Q: The target is an RNA polymerase sigma-70 region 2 domain-containing protein from Bacillota, with this sequence: MKHSVLSLEEYFIRTGFYDLLPLATEIAENLRFSQEEMSEAVCKVYDKFYRYPPTRNRTAWFGLVFKEKLFEARGDLLSLQSQK

The starting binder is a nanobody, numbered sequentially along the chain: EVQVVESGGGLVQPGGSLRLSCAASGFTFDEYINTIAWYRQAPGNQHERVAIIYHNGLTFYRDSVKGRFTISRDNAKNTGYLQMNSLKSEDTAVYYCATTLENRGSPGPDRIYWGQGTQVTVSS

Folding the sequences together gives this model.
Amino acid sequence: MKHSVLSLEEYFIRTGFYDLLPLATEIAENLRFSQEEMSEAVCKVYDKFYRYPPTRNRTAWFGLVFKEKLFEARGDLLSLQSQK
Amino acid sequence: EVQVVESGGGLVQPGGSLRLSCAASGFTFDEYINTIAWYRQAPGNQHERVAIIYHNGLTFYRDSVKGRFTISRDNAKNTGYLQMNSLKSEDTAVYYCATTLENRGSPGPDRIYWGQGTQVTVSS
């Protein structure tokens, strides 16, 4: 039982990246990230997109940023000491 | 310099309520808060994330607090809140606010800033 109330698909719909769910899934599976990490990562992508949307090639931008945000989502769970 | 300050901790009886606040300040013009999260640590335990709220308003909760705690934010005040209801003795801990800031000039990971902590004690 997870603390999330939405499905992975619903997170992608609500953030406006549902069309990129197949790409996101491929990235996350190749790097062995969980669906919970994907759900948080796409929220982080939206937070960046909202203020600084890409001017070119949304798909390539998403791929780069989503990968970055997967690692950030994993890191959020590890420690208060992340900044040391 | 970015500062994060928690308040609202205290001593409460089981079943009681507290509201924690997390105020963030000291941003440069190209920084703004993406996420606000609450972590807690009891003596002898590791830190655990309790709740997080993203800029778009979507939230995630630890299972043990779901339905009892509510995270919210007021973006105009750069302030987050944790409403804690139906408190139990196992909720006793120091609660820390963590904020992540977006720096639009950097493609790297967001920076995380922590407050000093506020003590919550649930005791009969």

A: All structures and binding outcomes here are computed predictions, and none is an experimental measurement.

Q: In the binder, Glu102 forms a salt bridge with target Lys48, Glu102 and Arg104 rest against target Tyr52, and Pro107 and Gly108 graze target Glu68. Is E102I+R104F+P107R+G108K predicted to be a stronger binder than the starting design, or a weaker one?

A: Neither; it is predicted to bind about equally, so the starting design remains the current lead. The pose shifts, Ile102 meets target Arg51, Phe104 brushes it, and binder positions 107 and 108 make no lasting contact. The salt bridge seems dispensable.

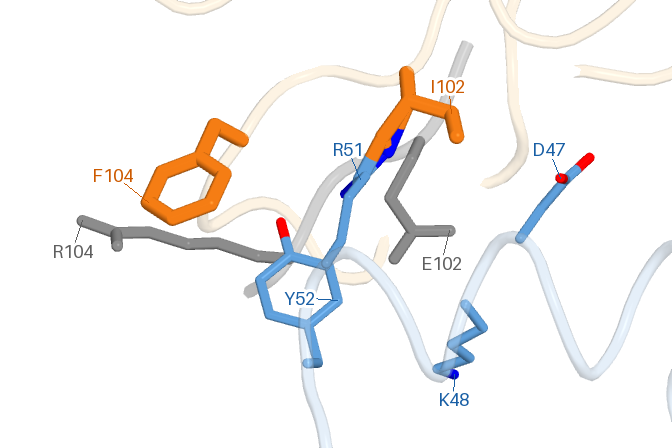
E102I+R104F is shown with old side chains in gray, new ones in orange, and target Asp47, Lys48, Arg51 and Tyr52 in blue. Each close-up shows one of several predicted models, with close polar atoms joined by dashes; only those that persist from model to model count as bonds in the text.

Q: The binder's Phe60, in CDR2, lies against target Tyr11, Ser39, Glu40 and Cys43, while its Pro109 skims target Glu68 and Glu72. Would F60N+P109K hurt how it sticks to the target?

A: Yes, it's predicted to hurt badly. No reliable pose emerges. A small polar asparagine probably cannot cover the surface that the ring does, though either replacement could be responsible.

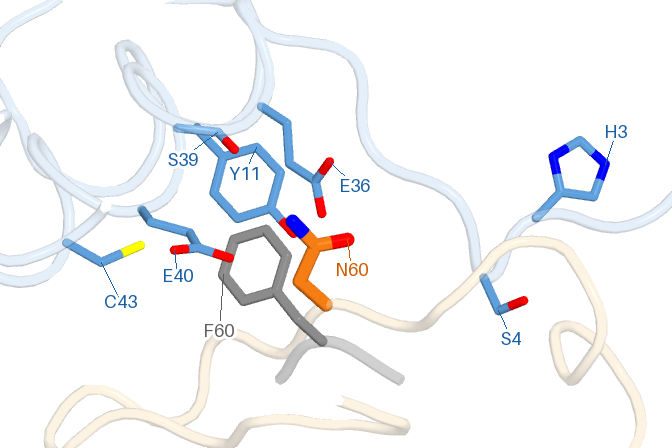
F60N is shown with target Tyr11, Ser39, Glu40 and Cys43.

Q: In the binder's CDR3, Asn103 has no stable contact and Gly108 only grazes target Glu68. Would the N103D+G108N variant be a stronger or a weaker candidate?

A: Neither; its predicted binding seems equivalent, and the current lead stays. Asp103 just reaches target Tyr52 and Asn108 has no steady partner, so both probably contribute little here.

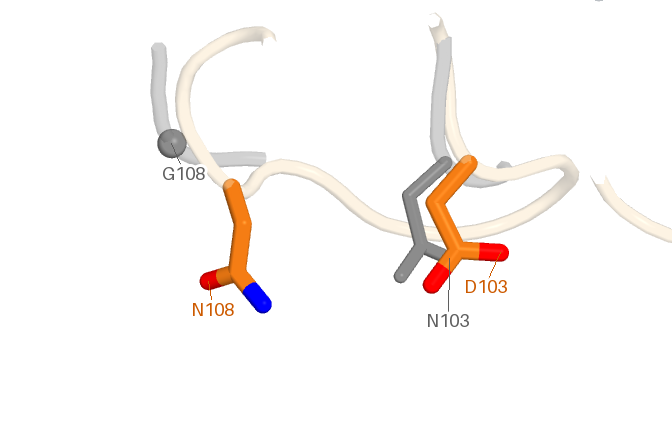
N103D+G108N is shown with the old binder laid onto the new pose and no target residue near enough to draw.

Q: F60N+P107K takes the binder's ring off the patch around target Tyr11 and Cys43, and replaces a proline that brushes target Glu68. Is it expected to be affinity-enhancing, affinity-reducing or affinity-neutral?

A: Strongly affinity-reducing in the prediction, with no dependable pose. Two variants sharing F60N now fare alike, which points to the loss of Phe60, although both also trade a proline for lysine.

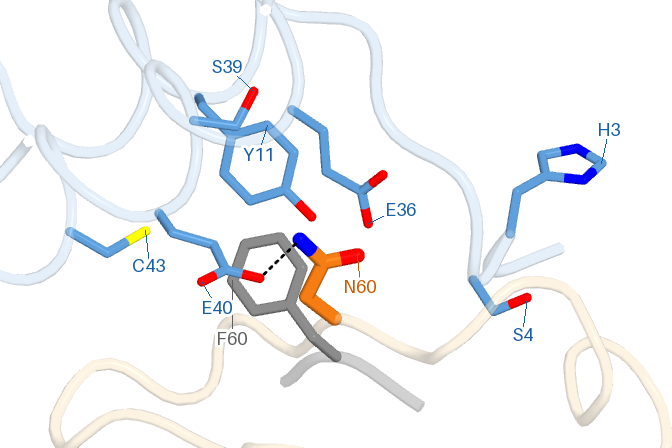
F60N appears beside target Tyr11, Ser39, Glu40 and Cys43.

Q: F60T+E102D+R104Y+D110K changes that same ring, the binder's contacts with target Lys48 and Tyr52, and its Asp110, which pairs with target Lys69 near target Glu72. Does it reduce predicted affinity?

A: Yes, predicted affinity decreases. The pose is too uncertain to assign contacts. Threonine may be a poor substitute for the ring, but the CDR3 replacements cloud the cause.

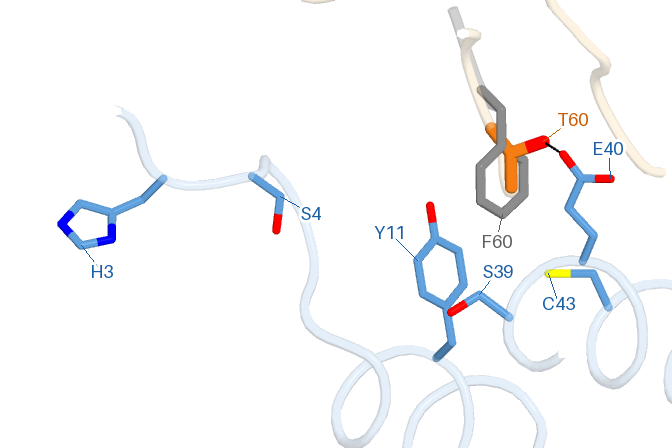
F60T is shown with target Tyr11, Ser39, Glu40 and Cys43.

Q: Binder Tyr32 leans on target Arg51, and binder Leu58 sits against target Tyr11, Arg14 and Cys43. Which better describes Y32H+L58K: a stronger binder than the current lead, or a weaker one?

A: A much weaker one, as modelled, and without a trustworthy pose. Lys58 plausibly brings a charge where nonpolar packing is preferred, though His32 may contribute.

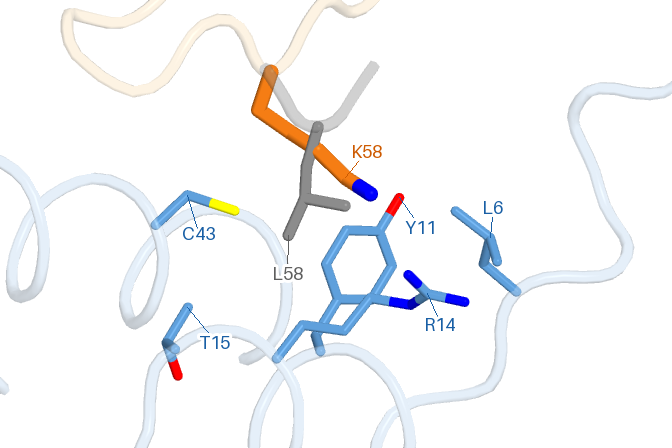
L58K is shown with target Leu6, Tyr11, Arg14, Thr15 and Cys43.

Q: Binder Tyr54 hydrogen-bonds to target Glu40 and lies along target Cys43, Lys44 and Asp47. The binder's Asn34 also meets that aspartate, its Phe60 covers target Tyr11, and its Tyr61 has no steady partner. Would N34L+Y54H+F60L+Y61L hurt binding?

A: Yes, it's predicted to hurt. The binder cannot be placed with confidence. Shrinking two aromatic side chains in the interface is a likely cause, but neither is tested alone.

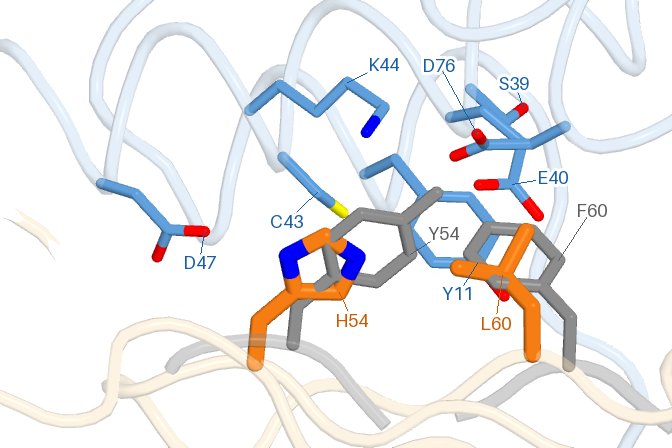
Y54H+F60L is shown with target Tyr11, Glu40, Cys43, Lys44 and Asp47.

Q: Y32L+Y54D+R104G+I112T alters the binder's contacts with target Arg51, Glu40 and Tyr52, along with its Ile112, which has no lasting contact. Would this be a stronger or a weaker candidate?

A: Far weaker, the prediction suggests, and no clear pose results. Asp54 would put a negative charge near target Glu40 and Asp47, so repulsion may compound the lost packing.

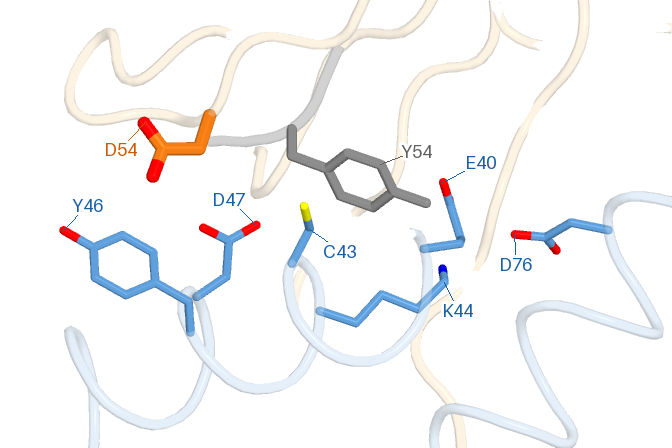
Y54D is shown with target Glu40, Cys43, Lys44 and Asp47.

Q: Binder Asn34 touches target Asp47, binder Asn56 touches target Tyr46, and binder Leu58 meets target Tyr11, Arg14 and Cys43; binder Asn103 is unengaged. Categorise the prediction for N34S+N56F+L58F+N103D: affinity-enhancing, affinity-reducing or affinity-neutral.

A: Affinity-enhancing, as computed, and this becomes the current lead. In a shifted pose, Phe56 contacts target Tyr46 and Tyr50, while Phe58 keeps the leucine's partners and adds target Leu6, Thr15 and Tyr46. Ser34 and Asp103 make only glancing contact. Broader aromatic packing is a plausible reason, though no single replacement can take the credit.

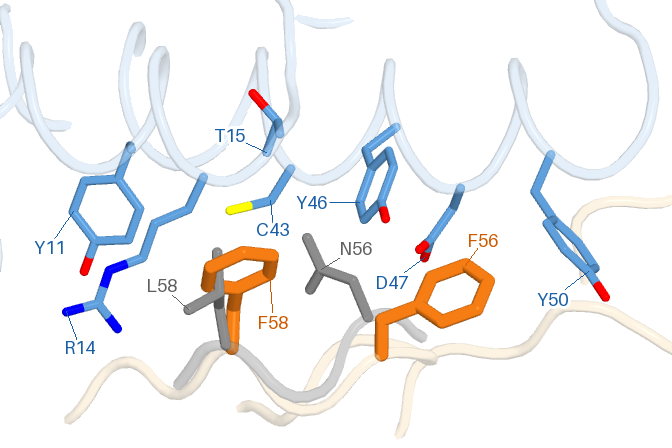
N56F+L58F is shown with target Tyr11, Arg14, Thr15, Tyr46 and Tyr50.

Q: In this lead, binder Leu101 has no stable contact, and binder Glu102 lies against target Lys48 in a salt bridge. Does L101I+E102P reduce predicted affinity?

A: No, predicted affinity increases greatly, and both replacements are carried forward. Pro102 nestles against target Asp47, Lys48 and Tyr52, and Ile101 grazes target Arg51. Binder Asp103 gains a backbone hydrogen bond with target Lys48 as binder Arg104 loses one. Proline may hold CDR3 in a shape that fits this surface, though Ile101 could also matter.

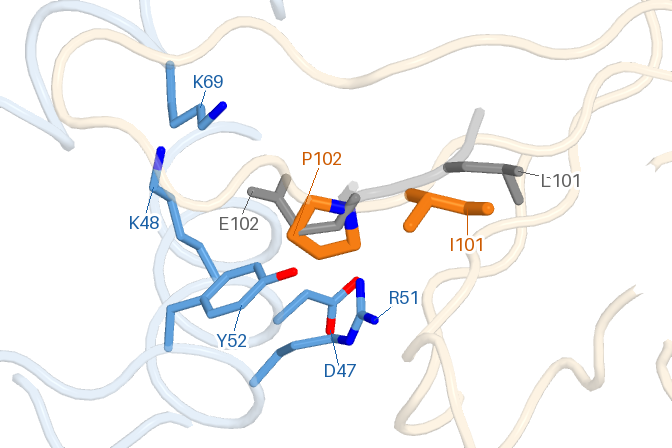
L101I+E102P is shown with target Asp47, Lys48, Arg51 and Tyr52.

Q: Neither Phe29 in the binder's CDR1 nor Ile112 in its CDR3 steadily touches the target. Is F29S+I112T better described as a stronger binder than the current lead, or a weaker one?

A: A stronger one, by prediction, and it becomes the current lead. Ser29 only brushes target Arg51 and Thr112 stays unengaged, so their own contacts don't explain it. CDR1 may settle differently: binder Asp30 gains a backbone hydrogen bond with target Arg51, and binder Tyr32 bonds to the backbone of target Asp47, while binder Ile33 and Thr35 lose contacts.

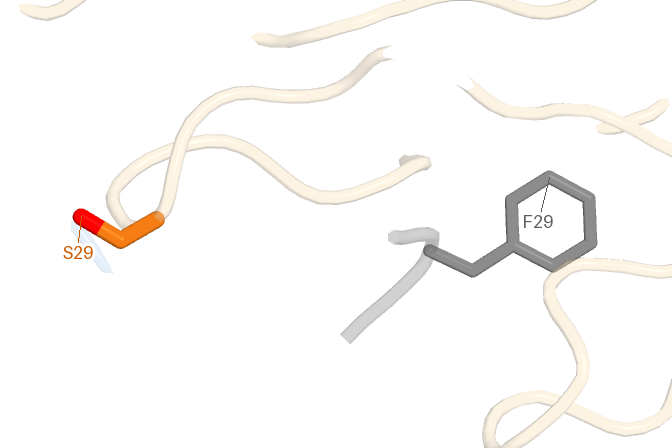
F29S is shown with the old binder laid onto the new pose and no target residue near enough to draw.

Q: Binder Asp30 has that bond with target Arg51, and binder Gly108 has backbone bonds with target Lys48 and Glu68. The binder's Phe56 covers target Tyr46 and Tyr50, and its Arg104 meets target Tyr52. Would D30L+F56Y+R104V+G108W hurt binding?

A: Yes, it's predicted to hurt severely. The bonds to target Arg51 and Glu68 disappear, Tyr56 loses target Tyr50, and binder Phe58 loses target Tyr46, although Val104 keeps its partner. These scattered losses probably add up.

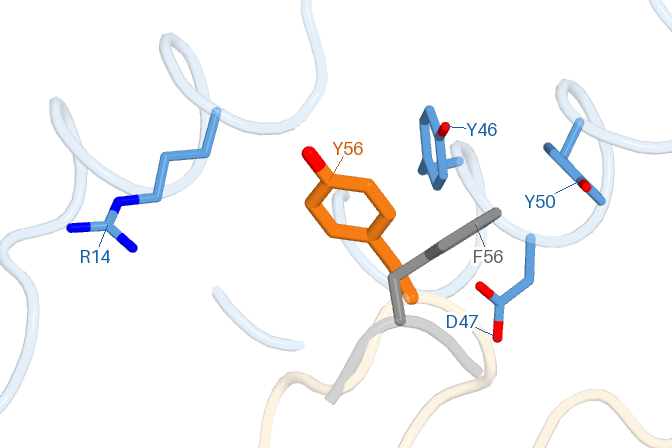
F56Y is shown with target Arg14, Tyr46, Asp47 and Tyr50.

Q: Binder Phe56 spans target Tyr46 and Tyr50, while binder Asp110 pairs with target Lys69 and makes a backbone bond with the like-charged target Glu72. Would F56L+D110K be a stronger or a weaker candidate?

A: Weaker, it seems from the prediction. Leu56 touches target Thr15 and Tyr46 but gives up target Tyr50. Lys110 finds a salt bridge with target Asp76, yet loses target Lys69 and approaches the positive target Lys44. Either the missing ring or the reversed charge could be the cost.

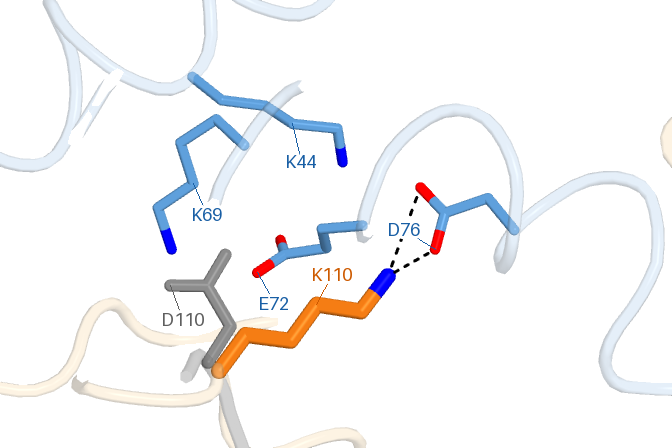
D110K is shown with target Lys44, Lys69, Glu72 and Asp76.

Q: Binder Ser34 now hydrogen-bonds to target Asp47, binder Phe58 fills the patch around target Tyr11, and binder Pro102 and Asp103 engage target Lys48. Is S34N+F58L+P102G+D103N expected to be affinity-enhancing, affinity-reducing or affinity-neutral?

A: Sharply affinity-reducing, as modelled. The pose moves, Leu58 misses target Leu6, Thr15 and Tyr46, and Gly102 and Asn103 merely skim target Arg51. Asn34 retains its hydrogen bond. Less packing and a floppier CDR3 may both contribute.

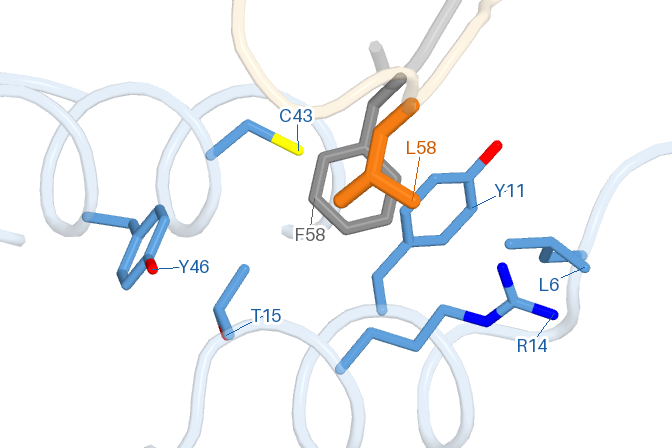
F58L is shown with target Leu6, Tyr11, Arg14, Thr15, Cys43 and Tyr46.

Q: Binder His55 makes a backbone hydrogen bond with target Asp47 and rests on target Tyr50; binder Arg104 rests on target Tyr52. Does H55R+R104P reduce predicted affinity?

A: No, predicted affinity seems steady, so the current lead stays. Arg55 and Pro104 keep the same contacts, which suggests that these depend little on the exact side chain.

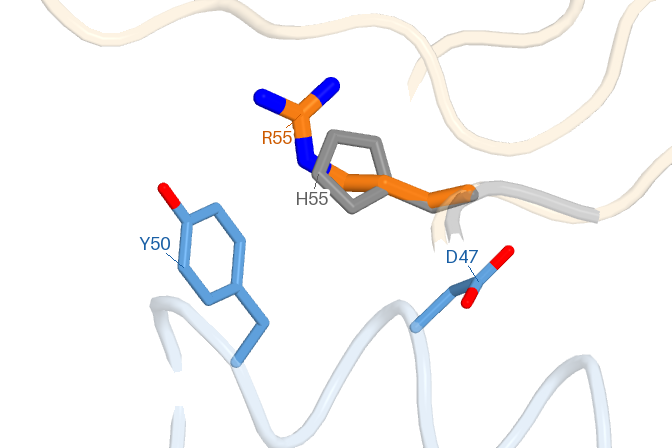
H55R is shown with target Asp47 and Tyr50.

Q: Binder Ser34 touches and hydrogen-bonds to target Asp47, and binder Pro109 skims target Glu68, Lys69 and Glu72. Is S34N+P109N a stronger binder than the current lead in the prediction, or a weaker one?

A: A much weaker one, as predicted. Asn34 keeps its contacts, but the pose shifts, Asn109 ends up grazing target Arg51, and binder Asp30 and Tyr32 lose their hydrogen bonds. The bulkier Asn34 or the lost proline may disturb the fit; the contacts don't settle which.

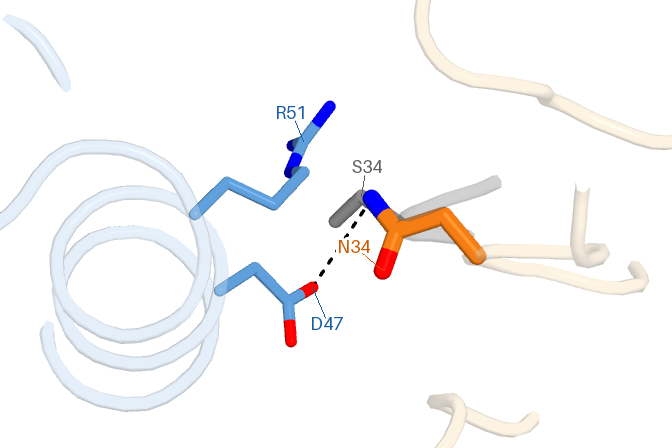
S34N is shown with target Asp47 and Arg51.

Q: Which design comes out best overall?

A: The one carrying F29S+N34S+N56F+L58F+L101I+E102P+N103D+I112T. It is predicted to bind far better than the start, with a confidently modelled interface. Its sequence is: EVQVVESGGGLVQPGGSLRLSCAASGFTSDEYISTIAWYRQAPGNQHERVAIIYHFGFTFYRDSVKGRFTISRDNAKNTGYLQMNSLKSEDTAVYYCATTIPDRGSPGPDRTYWGQGTQVTVSS

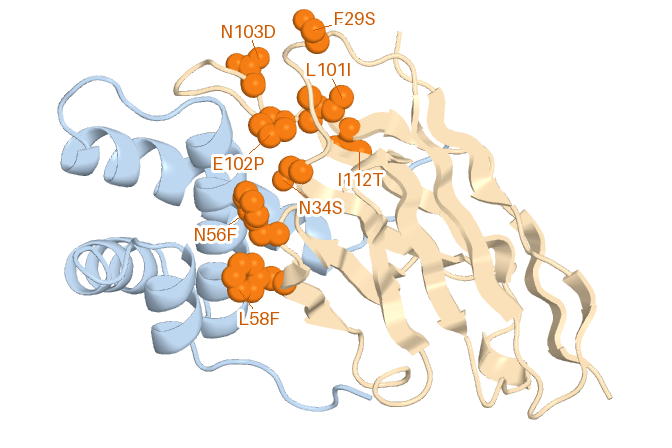
The whole final complex is shown with the target pale blue, the binder pale orange, and side chains that differ from the start as orange spheres.

Q: What does this target want from a binder?

A: The predictions favor an aromatic CDR2 laid across the target's helices. Binder Tyr54 bonds to target Glu40, binder Phe56 covers target Tyr46 and Tyr50, and binder Phe58 and Phe60 share the surface around target Tyr11 and Cys43. In CDR3 they favor Pro102 against target Lys48 and Tyr52, with backbone hydrogen bonds to that lysine. In CDR1 they favor a small Ser34 at target Asp47, supported by hydrogen bonds from binder Asp30 and Tyr32. Salt bridges join binder Arg49 to target Glu40 and binder Asp110 to target Lys69, while binder positions 55 and 104 appear tolerant.

Because the replacements come in groups, each preference is an inference. Still, the predictions argue against shrinking the rings at binder positions 54, 56, 58 and 60, placing charges at 54 or 58, or giving up the prolines at 102 and 109.